Mutating a nanobody against MepK

The target was the peptidoglycan L,D-endopeptidase MepK from Escherichia coli O6:H1.

Target sequence: TLSTPRPRILTLNNLHTGESIKAEFFDGRGYIQEELAKLNHFFRDYRANKIKSIDPGLFDQLYRLQGLLGTRKPVQLISGYRSIDTNNELRARSRGVAKKSYHTKGQAMDFHIEGIALSNIRKAALSMRAGGVGYYPRSNFVHIDTGPARHW

Starting nanobody, numbered sequentially along the chain: EVQLVESGGGLVQPGGSLTLSCAASGSIFGIPWMAWYRQAPGKKRELVAGILEGGTTNYADSVKGRFTISRDNAKNSVYLQMNSLRAEDTAVYYCAVESPRSPYDLHWGQGTLVTVSS

Structure prediction before any mutation:
Amino acid sequence: TLSTPRPRILTLNNLHTGESIKAEFFDGRGYIQEELAKLNHFFRDYRANKIKSIDPGLFDQLYRLQGLLGTRKPVQLISGYRSIDTNNELRARSRGVAKKSYHTKGQAMDFHIEGIALSNIRKAALSMRAGGVGYYPRSNFVHIDTGPARHW
Amino acid sequence: EVQLVESGGGLVQPGGSLTLSCAASGSIFGIPWMAWYRQAPGKKRELVAGILEGGTTNYADSVKGRFTISRDNAKNSVYLQMNSLRAEDTAVYYCAVESPRSPYDLHWGQGTLVTVSS
């Protein structure tokens, strides 16, 4: 390469497990596999304790989003990977759980950032046109994914 | 409108056992996920164990092999059997449930204190 872009770092709290992480997942030249593995574990299906490799593009979306928002505050993760079995069990009782959720593909997350209005997170995510964006103000989160650009 | 009532906390010697119980009431139809959390003084609340309606469980590494979570779906109740208790298990223990309306929102009980001390 002719230049090295900046390292990419994420800081998150997991609202369901109580865990915290700071991960430099990109060093300026490529993804750091050890750091991706830490993020995969952090984003795991906390209900079934199952791990899936998360699409690194999701982490890039989040990093870019924080840049647009001008914030380095930790991201408050509500939901990451959901195994198919977990998703089916939730779907049996909840109308808000999709049958073919990008959460089951390791391509989605639900989150908020304290001190940042949820509507501003939504606007920034929509401006990226990088995937799906869902707005859940009653549950206090925004959904992003690495699927086709769309919103709800 | 969901109410959670924990019971079973108390003072116990190291190596001892306790059973925590939590009953959920209110306008609810099936609870997808039920869990026990704990918060020690000066620490963040952490997940101890969780159980899906279908029976799949998850345990924090610190309690695996010593604690067992179970649930009675007919009674909307969840239980935590705590064996081989250690001083490090001293905390306020909270029952938590996800409701069908908003499975990402947790409803919390008031907490029950478990003290492990000689």
């Amino acid at each position: 390469t002719l230049s090295t872009p900046r390292p990419r770092i994420l800081t998150l709290n997991n609202l369901h497990t109580g865990e915290s992480i700071k991960a430099e997942f990109f060093d300026g030249r490529g993804y750091i596999q050890e750091e991706l593995a830490k993020l995969n574990h952090f984003f795991r299906d906390y209900r079934a304790n199952k791990i899936k490799s998360i699409d690194p593009g999701l982490f890039d979306q989040l990093y870019r989003l924080q840049g647009l928002l001008g914030t380095r505050k930790p991201v408050q993760l509500i939901s990451g990977y959901r195994s198919i079995d977990t998703n089916n069990e939730l779907r049996a009782r909840s109308r808000g759980v999709a049958k073919k959720s990008y959460h089951t593909k390791g391509q989605a997350m639900d989150f908020h950032i304290e001190g940042i209005a949820l509507s501003n997170i939504r606007k920034a995510a929509l401006s990226m046109r990088a995937g799906g964006v869902g707005y859940y103000p009653r549950s206090n989160f925004v959904h992003i994914d690495t699927g086709p650009a769309r919103h709800w | 409108e969901v109410q959670l009532v924990e019971s079973g906390g108390g003072l116990v010697q190291p190596g001892g056992s306790l059973t925590l119980s939590c009953a959920a009431s209110g306008s609810i139809f099936g609870i997808p996920w039920m869990a026990w959390y704990r918060q020690a003084p000066g620490k963040k609340r952490e997940l101890v164990a969780g159980i899906l309606e279908g029976g799949t469980t998850n345990y924090a590494d610190s309690v695996k092999g010593r604690f067992t979570i179970s649930r009675d779906n007919a009674k909307n109740s969840v239980y935590l059997q705590m064996n081989s208790l250690r001083a490090e298990d001293t905390a306020v223990y909270y029952c938590a449930v996800e409701s069908p309306r908003s499975p990402y929102d947790l409803h919390w009980g008031q907490g029950t204190l478990v003290t492990v001390s000689s």

Every structure and binding outcome described here was computed rather than measured.

The first mutant, W33Y, changed a CDR1 tryptophan that lay against the target's Tyr46 and Arg47. Carrying it, the modelled complex appeared about as stable as the baseline, the best design so far. Tyr33 touched the same two residues, suggesting that a smaller aromatic ring could do the same job. The starting design remained the baseline.

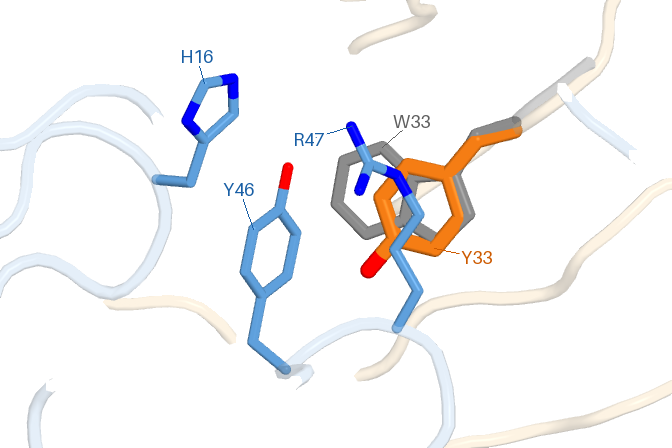
W33Y beside target His16, Tyr46 and Arg47, with the old side chain gray, the new one orange and target residues blue. In every panel, a dashed line is a polar contact in that particular model; the text follows the consensus of the predictions, so the two can differ.

W33D replaced the same tryptophan, on target Tyr46 and Arg47, with aspartate. Predicted affinity stood far below that of the baseline. The nanobody could not be placed reliably, so its contacts were unknown. A short, charged side chain probably could not replace the ring's broad surface, even with an arginine nearby. The mutation was dropped.

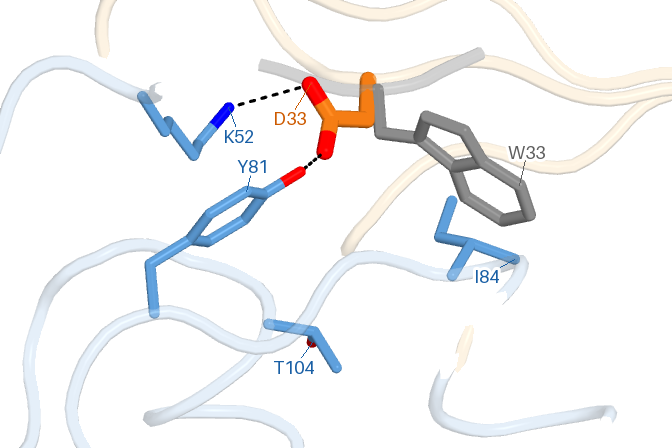
W33D, with the old binder laid onto the new pose, near target Lys52, Tyr81, Ile84 and Thr104.

D105R reversed the charge of a CDR3 aspartate that rested on target Ser139. Computed affinity held roughly steady. Arg105 kept that contact and hydrogen-bonded to the backbone of target Arg138, while the binder's Pro100 lost a backbone hydrogen bond to target Ser94. Charge seemed to matter little here, and Asp105 stayed.

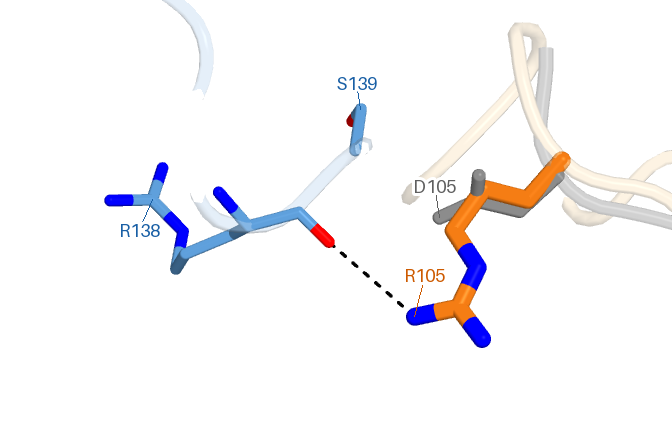
D105R beside target Arg138 and Ser139.

G54S+P100Y altered two loops. In CDR2, Gly54 had made a backbone hydrogen bond to target Glu89; in CDR3, Pro100 had touched target Arg93 and made a backbone bond to Ser94. This mutant was predicted to bind more tightly and became the baseline. Both backbone bonds survived, Ser54 added a second hydrogen bond to Glu89, and Tyr100 spread across target Leu90, Arg93 and Ser94. Fuller coverage of this helix probably helped, although neither mutation could be credited alone.

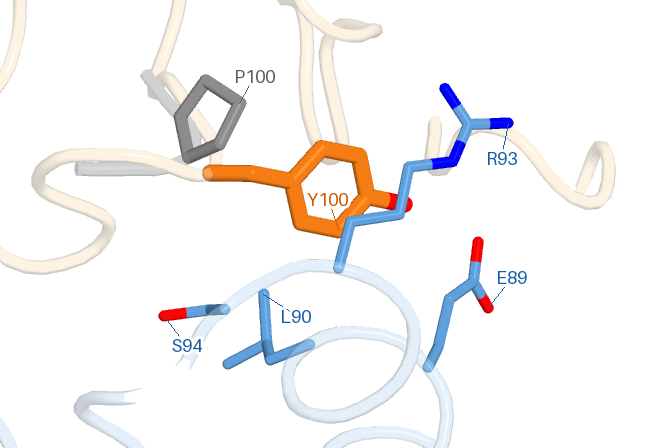
P100Y beside target Glu89, Leu90, Arg93 and Ser94.

G30S+N58A+P103I changed one residue in each CDR. Gly30 had grazed target Arg93, Asn58 had touched target Asn49 and hydrogen-bonded to the backbone of Tyr46, and Pro103 had made a backbone bond to target Arg47. The predicted interface became slightly stronger, and all three mutations were carried forward. Ser30 still only grazed Arg93, Ala58 sat against target Ala48 and Asn49, and Ile103 kept the backbone bond while reaching target Leu90. The binder's Tyr59 also gained a backbone bond to Asn49. Added nonpolar packing was a plausible source of the small shared gain.

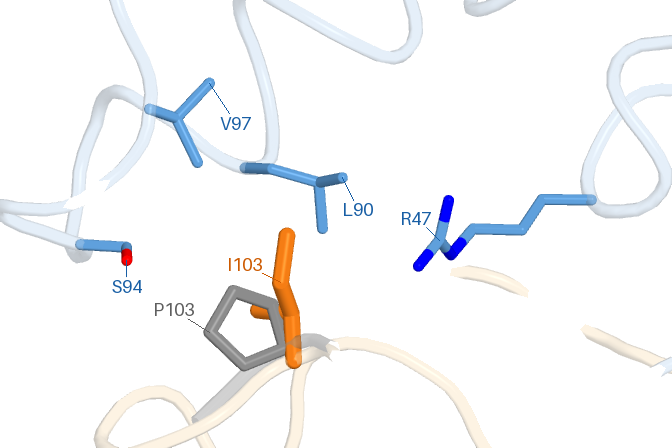
P103I beside target Arg47, Leu90, Ser94 and Val97.

Y100T+D105P replaced the tyrosine that covered target Leu90 and Arg93 and bonded to Ser94, along with an aspartate that now only brushed target Ser139. The pair had essentially no effect on predicted binding and was not kept. Thr100 scarcely reached target Ala92, Pro105 made no lasting contact, and the binder's Glu53 lost its salt bridge to Arg93. New contacts may have compensated: binder Ile103 engaged target His16 and Ile78, and binder Tyr104 met target Leu15.

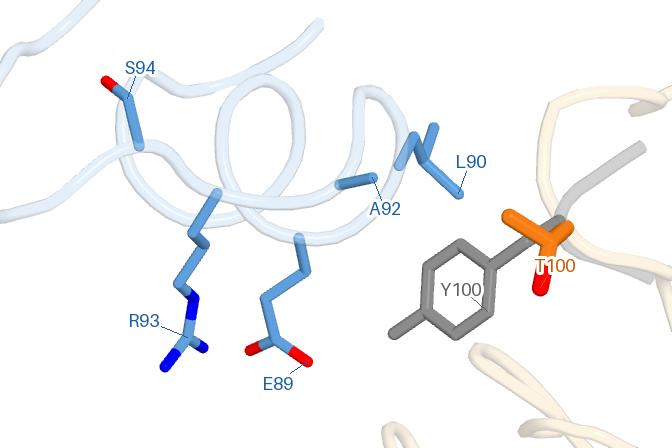
Y100T beside target Glu89, Leu90, Ala92, Arg93 and Ser94.

W33Y+L52K+A58E combined the earlier aromatic swap, at target Tyr46 and Arg47, with two charges in CDR2. Leu52 had lain against target Arg47 and Glu89, and Ala58 against target Ala48 and Asn49. The modelled complex appeared far less stable than the baseline, and the mutant was discarded. No trustworthy binding arrangement emerged. Since W33Y alone had been tolerated in the starting design, suspicion fell on placing charges at packed positions, where they would have to shed water.

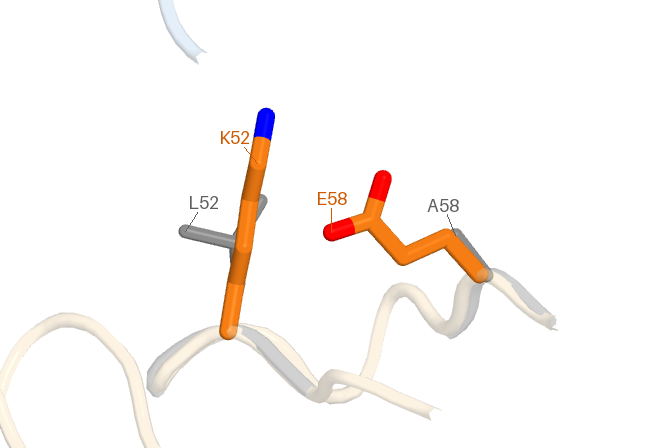
L52K+A58E, with the old binder laid onto the new pose and no target residue close enough to draw.

I103N put a polar amide in place of the CDR3 isoleucine that touched target Leu90 and made a backbone bond to Arg47. Predicted affinity stood below that of the baseline, so Ile103 stayed. Asn103 lost both contacts and lay against target Phe141 instead, while the binder's Tyr100 lost its hold on Leu90 and its bond to Ser94. A nonpolar residue at 103 probably helped seat the loop against the target helix.

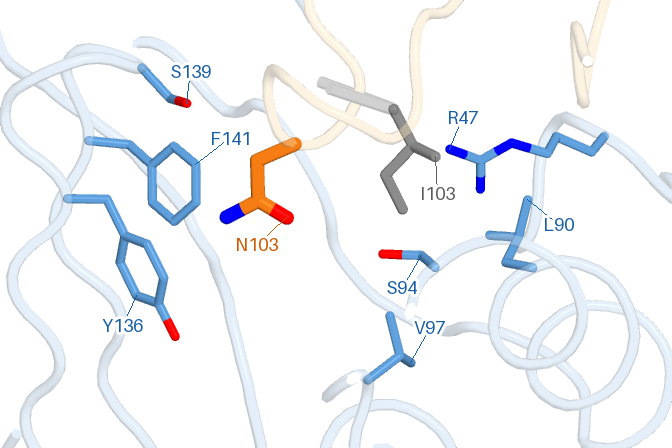
I103N among target Arg47, Leu90, Ser94, Val97, Tyr136, Ser139 and Phe141.

P32F+E98I changed a CDR1 proline that skimmed target Glu89 and Leu90, and a CDR3 glutamate that hydrogen-bonded to target Tyr46 and formed a salt bridge with Arg47. Computed affinity held about steady, leaving the baseline unchanged. Phe32 pressed against target Arg47, Glu89 and Leu90, whereas Ile98 made only glancing contacts. New aromatic packing may have offset the lost polar bonds, but neither mutation was tested separately.

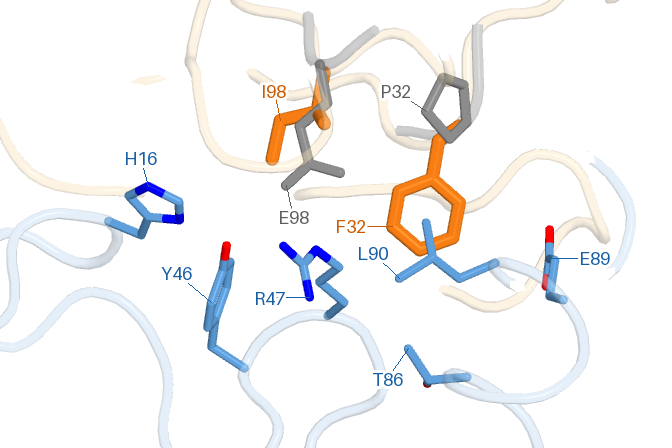
P32F+E98I among target His16, Tyr46, Arg47, Thr86, Glu89 and Leu90.

Y100T, this time alone, removed the ring lying over target Leu90 and Arg93. The mutant was predicted to bind slightly less tightly than the baseline and was set aside. Thr100 only brushed target Arg93, Ser94 and Arg95, without the backbone bond to Ser94. Hydrogen bonds from binder Glu98 and Ile103 to target Tyr46 and Arg47 also disappeared. The ring's contribution seemed modest, small enough to be masked when D105P accompanied its removal.

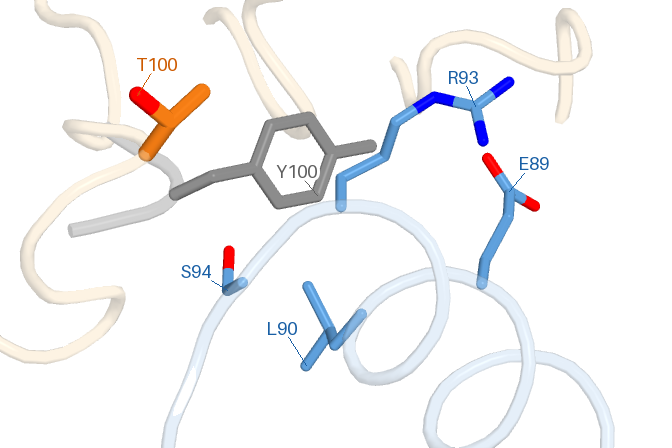
Y100T alone, beside target Glu89, Leu90, Arg93 and Ser94.

S99L enlarged a CDR3 serine that had no persistent contact with the target. The predicted interface became slightly stronger, and this mutant became the baseline. Leu99 made no persistent contact either, and the binder's Ile103 lost its backbone bond to target Arg47. The contacts did not explain the gain.

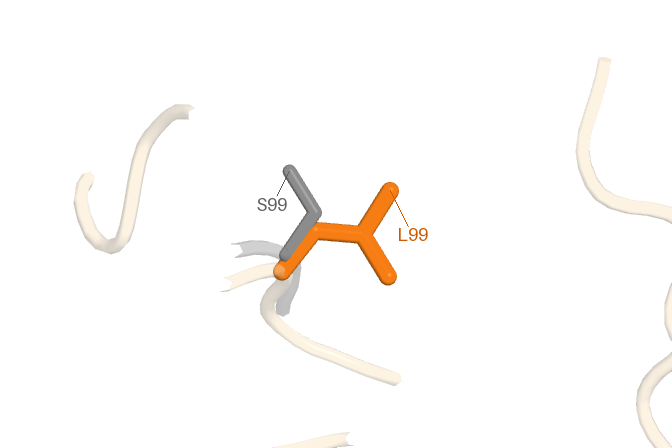
S99L, with no target residue close enough to draw.

Y100P+I103L restored the original proline at 100 and exchanged isoleucine for its isomer. Tyr100 had covered target Leu90 and Arg93, and Ile103 had touched target Leu90 and Val97. The pair weakened predicted binding and was dropped. Pro100 retained Arg93 and the backbone bond to target Ser94 but lost Leu90, while Leu103 kept Leu90 and traded Val97 for Ser94. Reduced hydrophobic contact was a likely cause, though each mutation's share was unknown.

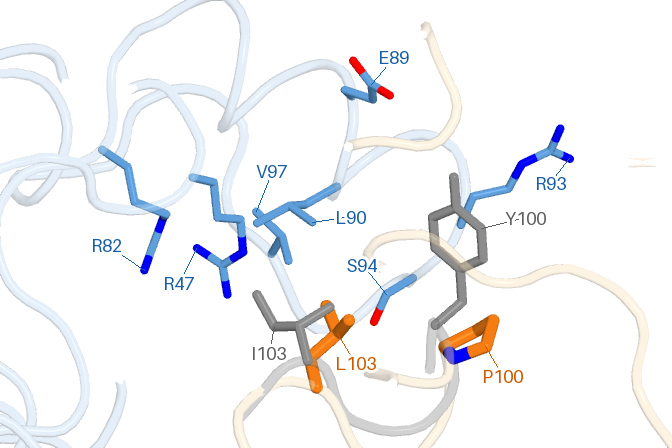
Y100P+I103L among target Arg47, Arg82, Glu89, Leu90, Arg93, Ser94 and Val97.

Y104S shortened a CDR3 tyrosine that nestled against target Ile78, Ser139 and Phe141 and made a backbone bond to His16. The modelled complex appeared less stable than the baseline, so Tyr104 stayed. Ser104 kept the backbone bond and the Phe141 contact but lost the other two. Serine was probably too small to cover this largely nonpolar patch.

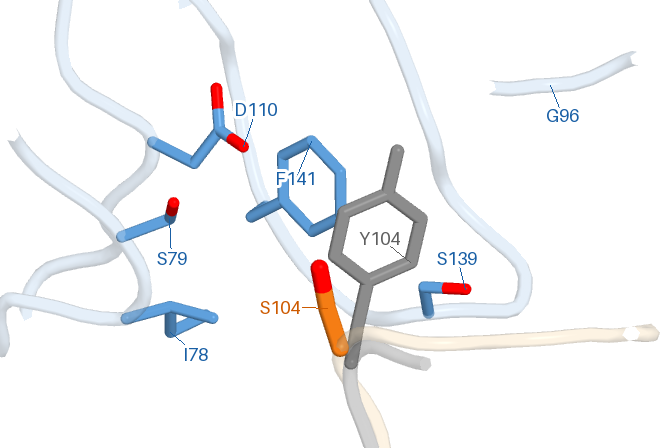
Y104S among target Ile78, Ser79, Gly96, Asp110, Ser139 and Phe141.

W33F+S102N+Y104P changed that tyrosine again, together with the tryptophan on target Tyr46 and Arg47 and a CDR3 serine that grazed target Ser139. Predicted affinity stood below that of the baseline, and the mutant was not kept. Phe33 preserved the tryptophan's contacts, and Asn102 found no steady partner. Pro104 held target His16 but left Ile78, Ser139 and Phe141, and binder Glu53 lost its salt bridge to target Arg93. Losing the aromatic ring at 104 probably contributed, as Y104S had suggested.

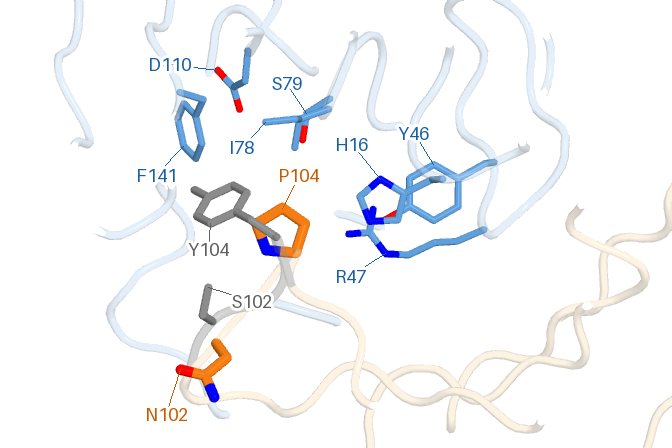
S102N+Y104P among target His16, Tyr46, Arg47, Ile78, Ser79, Asp110 and Phe141.

The best design overall carried G30S+G54S+N58A+S99L+P100Y+P103I. It was predicted to bind far better than the starting nanobody, with a confidently modelled interface.

Final sequence: EVQLVESGGGLVQPGGSLTLSCAASGSIFSIPWMAWYRQAPGKKRELVAGILESGTTAYADSVKGRFTISRDNAKNSVYLQMNSLRAEDTAVYYCAVELYRSIYDLHWGQGTLVTVSS

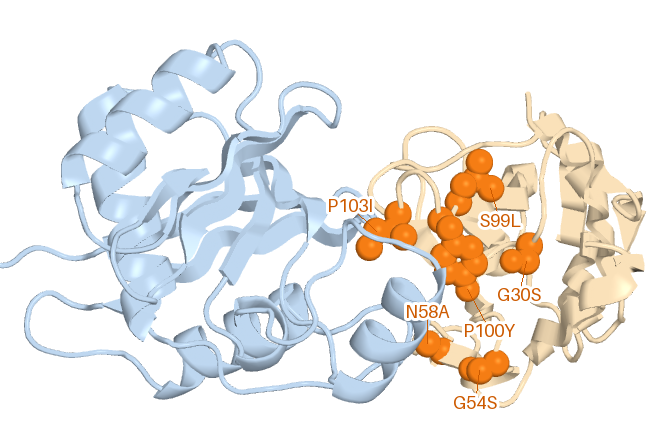
The final complex, with the target pale blue, the binder pale orange and side chains that differ from the start as orange spheres.

Taken together, the predictions favored an aromatic residue at binder position 33 against target Tyr46 and Arg47, and tyrosine at 104 against target Ile78, Ser139 and Phe141. Around target Leu90, they favored nonpolar isoleucine at 103 and, more modestly, tyrosine at 100. Leucine at 99 helped slightly for no evident reason.

The favored CDR2 paired polar residues with the target helix, Ser54 with Glu89 and Glu53 with Arg93, while keeping Leu52 and Ala58 uncharged. Binder Glu98 bonded to target Tyr46 and Arg47, though it was replaceable alongside P32F. Framework residues Tyr37, Lys44 and Leu47 held the target's stretch from Asn13 to Ser20 but were never varied, and binder position 105 seemed tolerant. The predictions argued against aspartate at 33, asparagine at 103, small residues at 104, and lysine at 52 combined with glutamate at 58.